# An antibody Fv against an adenylyltransferase/cytidyltransferase family protein

The surface covered by this antibody fragment combined a patch of hydrophobic and aromatic side chains on β-strands with a more polar border of helices and loops. It belonged to an adenylyltransferase/cytidyltransferase family protein from Enterobacterales.

Target sequence: MIIGYTSGIFDLFHQGHKNYLLACKELCDFLIVGVDSNYRAKILKGDTRPIDDISTRLKSVSVYCDYAFEKIEQSGVYINKYHPEVFFRSRDNIMNAHKINNKTIYIPYTEGVSTTMLISQRFILN

Starting Fv: VH: QVELVQSGAEVKKPGESLKISCKGSGYTFEDYAHGWVRQAPGKGLEWMGIIYSYDSGARYSPSFQGQVTISADKSISTAYLQWSSLKASDTAMYYCARHLREYTVGALAYWGQGTLVTVSS VL: DIALTQPASVSGSPGQSITISCTGTSSGNVKIVIASWYQQHPGKAPKLMIYEFSTRPSGVSNRFSGSKSGNTASLTISGLQAEDEADYYCSSHTANKRTSVFGGGTKLTVL

Computed backbone of the complex, before any changes:
């Protein structure tokens, strides 16, 4: 059994988030996801974020993983707590998803969908 | 205050049906998962299954799949455990419990008082 | 049937520290993923003592601590007291999403 870990804000949960989590789940047997608290999201993205509060974001993420939690500390704290075998990250530089020799696997970014784009579309639709 | 109140003790005969209940108060019922745990007399805890009140999905331990039905009615904040045909081996204490946090699974943080079910000829 | 192995009993004297183990099956068929510990006094419902391997819920004494090493979760009770005499159960998530299993339980006797 391979335990995988990833984290993120997952604000305005969209197809890019779904594709990312599904790709992570294809590469492990048990996927743990840390969802950044409202406070951490604000620090990471600025005062206008998050749009969705932590309860909403946890609900969305929990459908696509085996365990979701509110992340109030840096990932190192939770990696030492949960002892995952693999770590998933999203990057612009796409790496081979089957390469697990250093415990970090980079998942391809889904083009054309982002939280920034969804925020822009909200203003247009109103 | 979070509280789970279970229906009273039951004395039944083999072949009879039974539905026991667990009413939650002090929280938003549909935001949490609720589980059922069996404890036969003098025995350990057995995880039976869980229901997600927010999407009505139920999941069962392999040992209990097809043996019981777990359901909920969020309009009255109540979870249920149900048998269509009781067996003598169903004699046990049955606990309901609520999970620790909204929309997550893991720890059973709040427990009902238990419902003793006795099935005998 | 039992996927998590606990000792049937442990004992200690007041003031001592004791440790209760919870081990997944050999060869890694059952891995401990997100472990919790429960205390049960006779005739009472279980009480959550530790979750996520080492986190204490509000209201649980800091005499109770949890840890993980390999495929073994451990509950340590320091400063043992008569009221700690109870049955203790570990639990873990299974590979099947949103299902769990209990260990067989450990009876703690305080001599």
């Amino acid at each position: 059994m391979i335990i995988g870990y990833t984290s993120g804000i997952f604000d305005l949960f969209h197809q890019g988030h779904k594709n990312y989590l599904l790709a992570c789940k294809e590469l492990c047997d048990f996927l743990i996801v840390g969802v950044d608290s409202n406070y951490r999201a604000k620090i990471l993205k600025g005062d206008t974020r998050p749009i969705d509060d932590i309860s909403t974001r946890l609900k969305s993420v929990s459908v696509y993983c085996d365990y979701a939690f509110e992340k109030i500390e840096q990932s190192g704290v939770y990696i030492n707590k949960y002892h995952p075998e693999v770590f998933f990250r999203s990057r612009d530089n796409i790496m081979n998803a089957h390469k697990i020799n250093n415990k970090t696997i980079y998942i391809p970014y889904t083009e054309g969908v982002s939280t920034t784009m969804l925020i822009s579309q909200r203003f247009i639709l109103n | 205050q979070v509280e789970l109140v279970q229906s009273g003790a039951e004395v039944k005969k083999p072949g009879e049906s039974l539905k026991i209940s667990c009413k939650g108060s002090g929280y938003t019922f549909e935001d949490y998962a609720h589980g059922w745990v069996r404890q036969a007399p003098g025995k350990g805890l057995e995880w039976m299954g869980i229901i997600y009140s927010y999407d009505s999905g139920a999941r069962y331990s392999p040992s209990f799949q097809g043996q019981v039905t777990i359901s909920a009615d969020k309009s009255i904040s109540t979870a249920y455990l149900q048998w269509s045909s009781l067996k003598a081996s169903d004699t046990a204490m049955y606990y309901c419990a609520r999970h620790l946090r909204e929309y997550t699974v893991g720890a059973l943080a709040y427990w009902g008082q238990g419902t003793l079910v006795t099935v005998s000829s | 049937d039992i996927a998590l192995t606990q000792p049937a009993s442990v004992s200690g004297s007041p003031g001592q520290s004791i440790t209760i183990s919870c081990t997944g099956t050999s060869s890694g068929n059952v891995k401990i993923v997100i472990a919790s510990w429960y205390q049960q006094h006779p005739g009472k419902a279980p009480k959550l003592m530790i979750y996520e391997f080492s986190t204490r819920p509000s209201g649980v004494s800091n005499r109770f601590s949890g840890s993980k090493s390999g495929n073994t979760a451990s509950l340590t009770i320091s400063g043992l007291q008569a009221e700690d005499e109870a049955d203790y159960y570990c639990s873990s998530h299974t590979a099947n999403k949103r299902t769990s299993v209990f260990g067989g339980g450990t009876k703690l006797t305080v001599l």

All structures and outcomes described here were predicted by a model, and none was checked by experiment. Binder residues are marked HC (heavy chain) or LC (light chain), and unmarked residues are the target's. Numbering is sequential along each chain.

At the start, the light chain lay over Ile3, Phe30 and Tyr67 on the strands and reached Met1, Lys81 and Tyr82. CDR-H3 met the helix bearing Ser55, Leu58 and Lys59. Each candidate was compared with the parent, the best design so far, and only a favored candidate passed on its substitutions.

## 1. LC F53R + T55S

This CDR-L2 pair was strongly disfavored by the calculation. In the parent, LC Phe53 rested against Tyr82 and LC Thr55 hydrogen-bonded to Lys81. Arginine may have brought unwelcome positive charge near Lys81, but the candidate could not be placed reliably on the target.

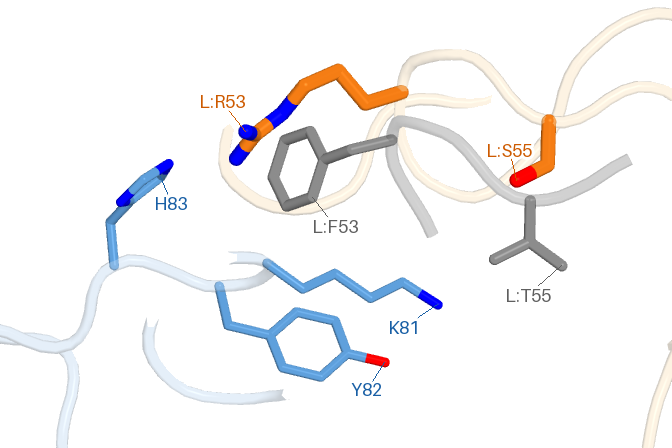
LC F53R + T55S near Lys81, Tyr82 and His83, with old side chains gray, new ones orange and target residues blue. These views use one predicted model apiece and draw its polar contacts as dashes; some don't hold up in repeat predictions, and the text doesn't count them.

## 2. LC K31F + I34Y

The calculation strongly disfavored these aromatic substitutions in CDR-L1. LC Lys31 had formed a salt bridge with Glu85 and a hydrogen bond to the Met1 backbone, both impossible for a phenyl ring. LC Ile34 had nestled among Phe30, Tyr67 and Tyr82. No dependable arrangement emerged for their replacements.

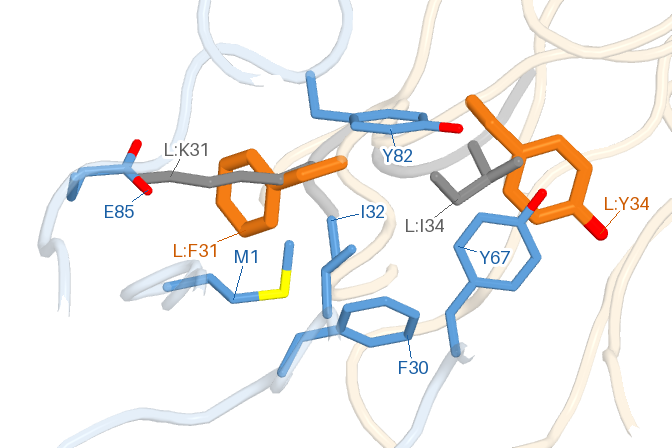
LC K31F + I34Y with Met1, Phe30, Tyr67, Tyr82 and Glu85.

## 3. HC E102Y + LC H93W

Larger side chains in CDR-H3 and CDR-L3 were disfavored. HC Glu102 had hydrogen-bonded to Ser55, while LC His93 lay against Phe30 and Tyr67. Tryptophan might have crowded those rings, although the candidate's geometry was too uncertain to tell.

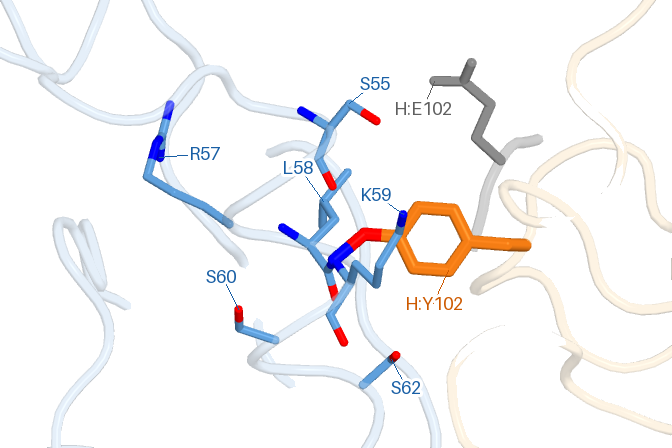
HC E102Y beside Ser55, Leu58 and Lys59.

## 4. LC I34N + E52W

Changing CDR-L1 and CDR-L2 in this way was heavily disfavored. LC Glu52 had hydrogen-bonded to Tyr67 and Tyr82 and paired with the charge of Lys81, a network tryptophan could not reproduce. LC Asn34 also put a polar amide in a hydrophobic position. The new contacts remained unresolved.

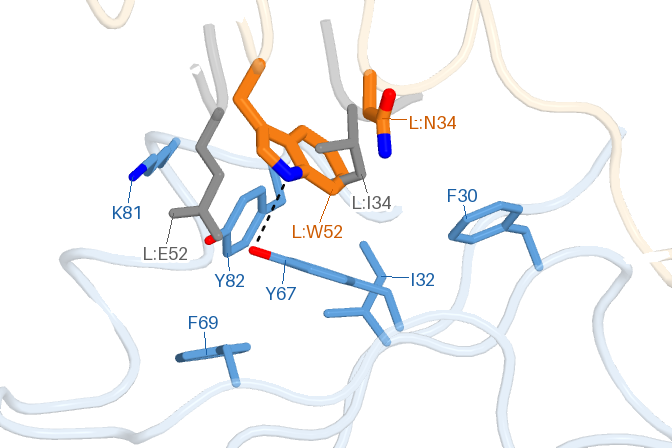
LC I34N + E52W among Phe30, Tyr67, Lys81 and Tyr82.

## 5. LC V33P + H93P

Prolines in CDR-L1 and CDR-L3 were favored by the calculation, and this candidate became the parent. LC Pro33 kept Met1 and Phe30 but gave up Ile3, and LC Pro93 kept Phe30 but gave up Tyr67.

The gains lay nearby. LC Lys31 stopped packing against Met1 and hydrogen-bonded to the His83 backbone, while LC Asn96 bonded to Lys25 and, through its own backbone, to Asp66. Proline restricts backbone motion, so either substitution may have positioned its loop for these bonds.

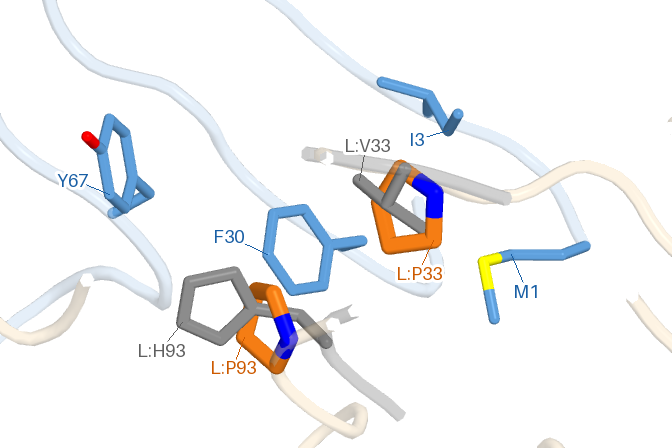
LC V33P + H93P with Met1, Ile3, Phe30 and Tyr67.

## 6. LC V30W + I34F

Added bulk in CDR-L1 was strongly disfavored. LC Trp30 touched Met1 as valine had, and LC Phe34 retained isoleucine's partners while adding Ile32. However, LC Asn96 lost its bond to Asp66 and HC Tyr103 left Ser55. The rings may have shifted the Fv, though these mixed changes hardly explained so large a penalty.

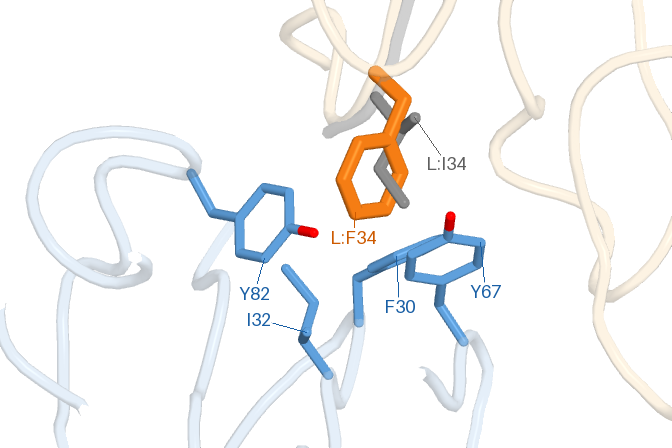
LC I34F amid Phe30, Ile32, Tyr67 and Tyr82.

## 7. LC P33M + R98L

This candidate was disfavored by a wide margin and had no well-defined placement. LC Pro33 had sat against Met1 and Phe30, whereas LC Arg98 in CDR-L3 only grazed Ser62, Val63 and Cys65. Lost rigidity or lost charge could have been responsible.

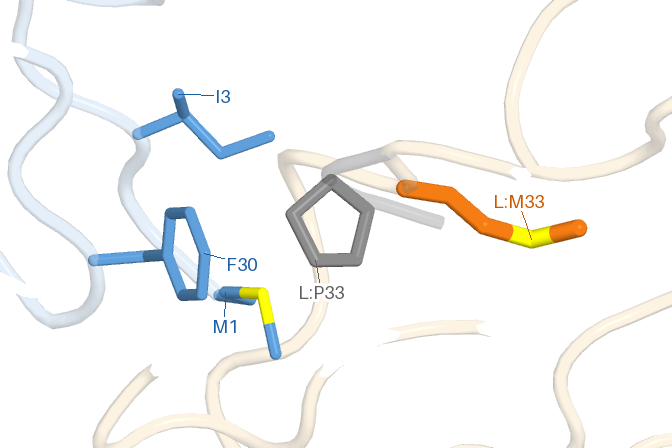
LC P33M, overlaid on the parent's pose, near Met1, Ile3 and Phe30.

## 8. HC R101N + T104M

The calculation favored this CDR-H3 pair, and both substitutions were carried forward. HC Thr104 had merely brushed Ala68, but the longer methionine packed against Tyr67. Neither residue at HC 101 made a lasting contact. Around them, HC Tyr54 moved from Lys59 to Val63, HC Glu102 gained Lys59, and HC Tyr103 exchanged Ser55 and Lys59 for Ala68. Either the new packing or the removal of arginine could have helped.

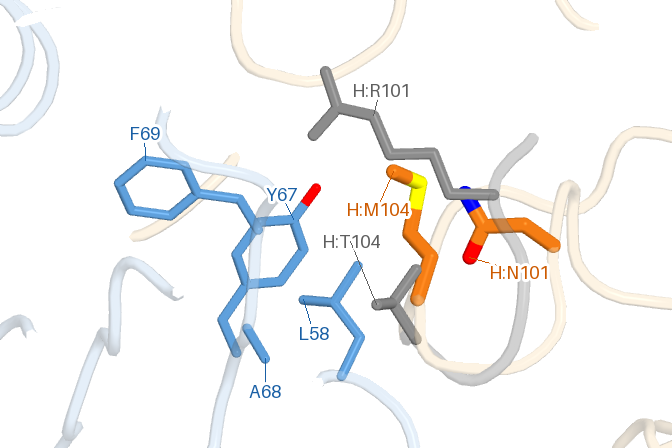
HC R101N + T104M near Leu58, Tyr67 and Ala68.

## 9. HC Y103F + M104T

Removing a ring hydroxyl and restoring threonine in CDR-H3 was disfavored. HC Tyr103 had contacted Leu58 and Ala68, whereas phenylalanine lay along Ser55, Leu58 and Lys59. HC Thr104 still reached Tyr67. The cost may have been indirect, since HC Tyr54 lost Val63 and HC Glu102 lost Lys59.

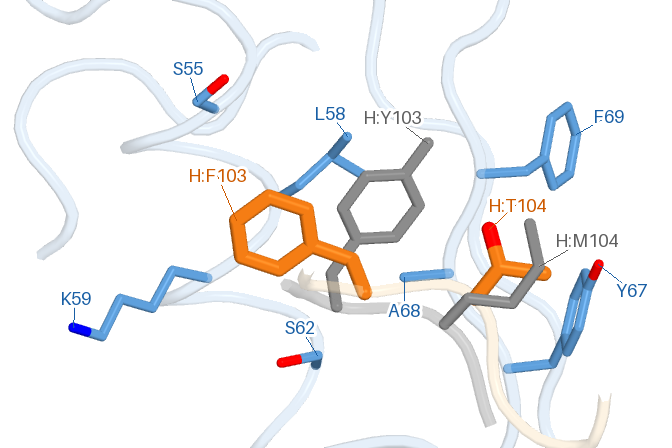
HC Y103F + M104T with Ser55, Leu58, Lys59, Tyr67 and Ala68.

## 10. HC E102K + M104T

A charge reversal combined with the same return to threonine was favored, giving a new parent. HC Lys102 preserved the hydrogen bond to Ser55, whose hydroxyl can donate or accept, but did not pack against Lys59. HC Thr104 only skimmed Tyr67 and its neighbors.

Meanwhile HC Asn101 gained a hydrogen bond to Tyr67, HC Tyr103 returned from Ala68 to Ser55, and HC Tyr54 returned to Lys59. The loop had apparently settled in a way that made methionine dispensable.

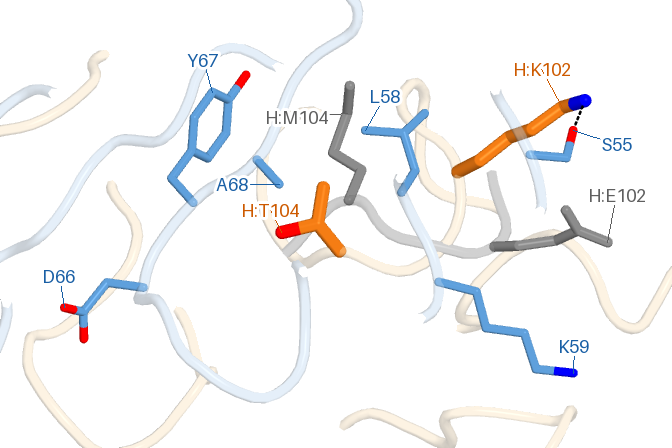
HC E102K + M104T with Ser55, Lys59 and Tyr67.

## 11. HC Y103M + LC K31I

These aliphatic replacements were sharply disfavored. HC Tyr103 had spanned Ser55, Leu58 and Lys59, with its backbone bonded to Ser62, but methionine retained only Lys59. LC Ile31 still touched Ile3 yet lacked lysine's links to Glu85 and the His83 backbone. Losses in either region could have accounted for the result.

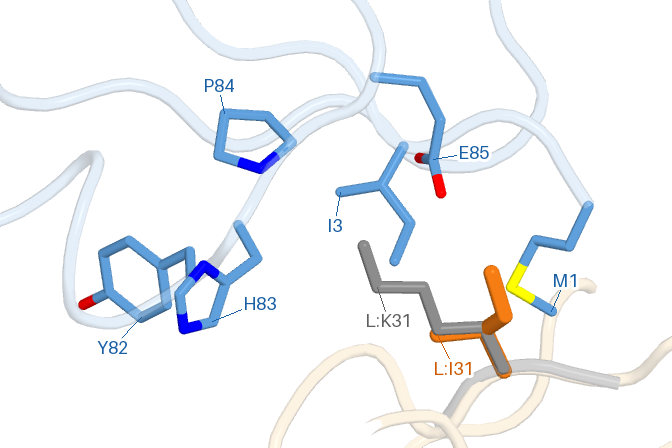
LC K31I near Ile3, His83 and Glu85.

## 12. LC I34L + A95G

The calculation strongly disfavored these conservative substitutions. LC Leu34 kept Phe30, Tyr67 and Tyr82 but missed Ile32, which isoleucine reached in this parent. LC Gly95, like alanine, made only glancing contact. Hydrogen bonds from LC Asn96 to Lys25 and from HC Tyr103 to Ser62 disappeared, perhaps because altered branching or a looser CDR-L3 disturbed the fit.

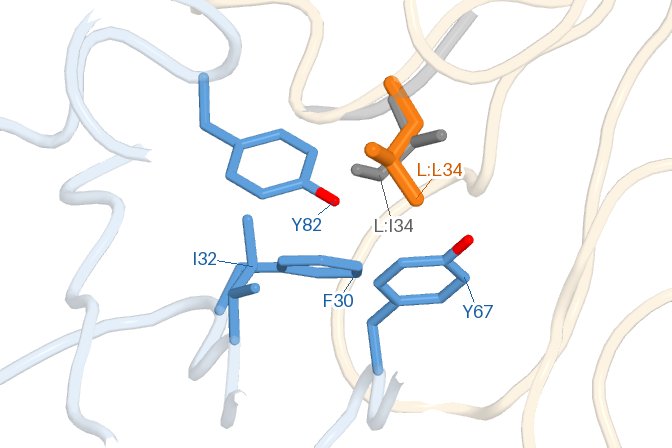
LC I34L among Phe30, Ile32, Tyr67 and Tyr82.

## 13. HC Y103Q + LC E52Y

This combination was heavily disfavored. It removed both the HC Tyr103 ring from the helix and the LC Glu52 carboxylate that engaged Tyr67, Lys81 and Tyr82. No trustworthy model of the complex resulted, and the two effects could not be separated.

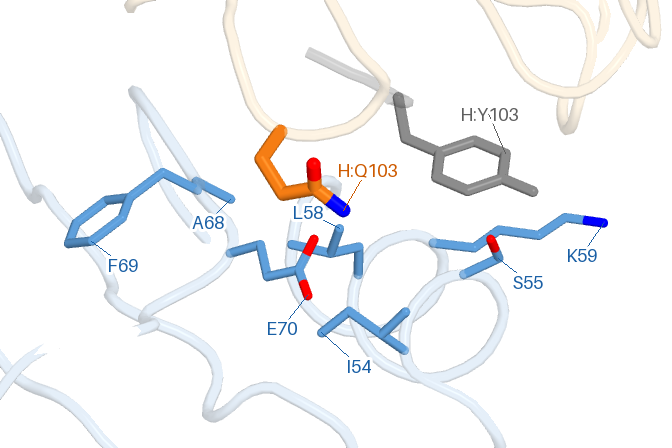
HC Y103Q, superimposed on the parent's pose, beside Ser55, Leu58 and Lys59.

## 14. HC Y103F + T104D

Phenylalanine and aspartate in CDR-H3 were strongly disfavored. HC Phe103 matched tyrosine's packing but lacked the backbone bond to Ser62, and HC Asp104 scarcely met Tyr67. HC Asn101 and HC Lys102 also lost their hydrogen bonds to Tyr67 and Ser55, suggesting a disturbance along the loop.

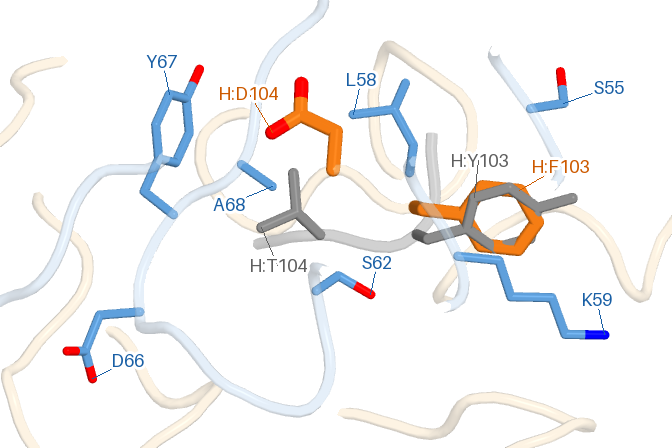
HC Y103F + T104D with Ser55, Leu58, Lys59, Ser62 and Tyr67.

## 15. HC Y103Q + LC P33Y

The calculation disfavored this candidate by a large margin. On the helix, HC Gln103 held only Leu58, and in CDR-L1, LC Tyr33 kept Ile3 and Phe30 but lost Met1. LC Lys31 and the framework residue LC Lys68 no longer bonded to the backbones of His83 and Tyr82, consistent with proline having organized that region.

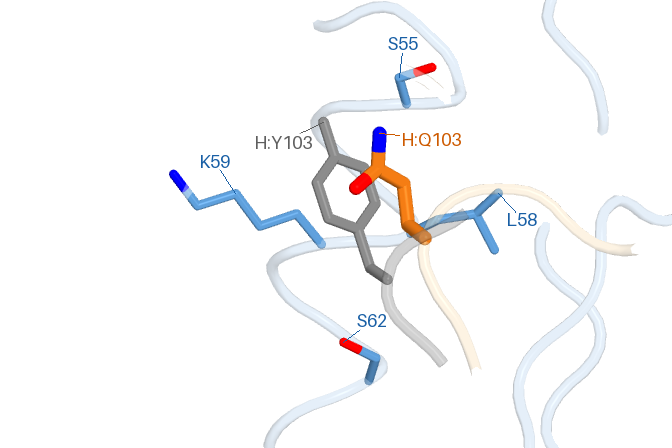
HC Y103Q near Ser55, Leu58, Lys59 and Ser62.

## 16. LC I34Y + T55E

These light-chain substitutions were strongly disfavored. LC Glu55 replaced a hydrogen bond to Lys81 with a salt bridge, but LC Tyr34 kept only Tyr67, abandoning Phe30, Ile32 and Tyr82. CDR-H3 also lost its bonds to Tyr67 and Ser55. A poor fit for tyrosine probably outweighed any electrostatic gain.

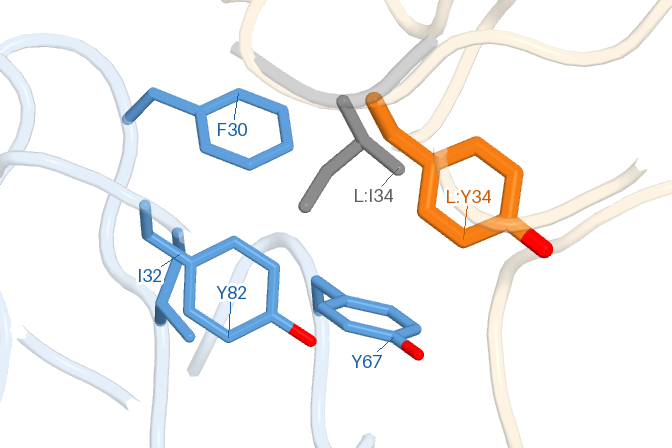
LC I34Y with Phe30, Ile32, Tyr67 and Tyr82.

## The resulting design and the target's preferences

Candidate 10 was the best overall. It carried HC R101N + E102K and LC V33P + H93P, had a confidently predicted interface, and was greatly favored over the start.

Final Fv: VH: QVELVQSGAEVKKPGESLKISCKGSGYTFEDYAHGWVRQAPGKGLEWMGIIYSYDSGARYSPSFQGQVTISADKSISTAYLQWSSLKASDTAMYYCARHLNKYTVGALAYWGQGTLVTVSS VL: DIALTQPASVSGSPGQSITISCTGTSSGNVKIPIASWYQQHPGKAPKLMIYEFSTRPSGVSNRFSGSKSGNTASLTISGLQAEDEADYYCSSPTANKRTSVFGGGTKLTVL

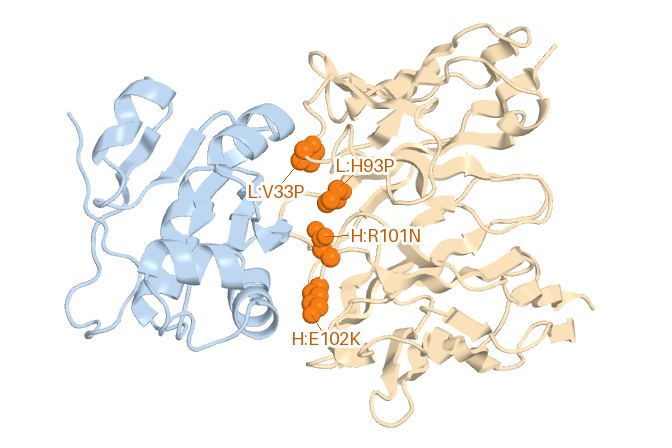
The final complex, with the target pale blue, the binder pale orange and side chains that differ from the start as orange spheres.

Over the patch around Phe30, the predictions favored compact nonpolar side chains: isoleucine at LC 34 and the prolines at LC 33 and LC 93, which were introduced together. Every candidate that replaced LC Ile34, even with leucine, was strongly disfavored, although each carried a second substitution.

Around the patch, they favored matched polar partners: LC Glu52 for Tyr67, Lys81 and Tyr82, LC Thr55 for Lys81, LC Lys31 for His83 and Glu85, and LC Asn96 for Lys25 and Asp66. In CDR-H3, the preferred arrangement laid HC Tyr103 along the helix, with HC Lys102 bonded to Ser55 and HC Asn101 to Tyr67.

Within the limits of paired substitutions, the predictions argued against adding large rings over the patch, removing the charges at LC 31 and LC 52, or replacing HC Tyr103.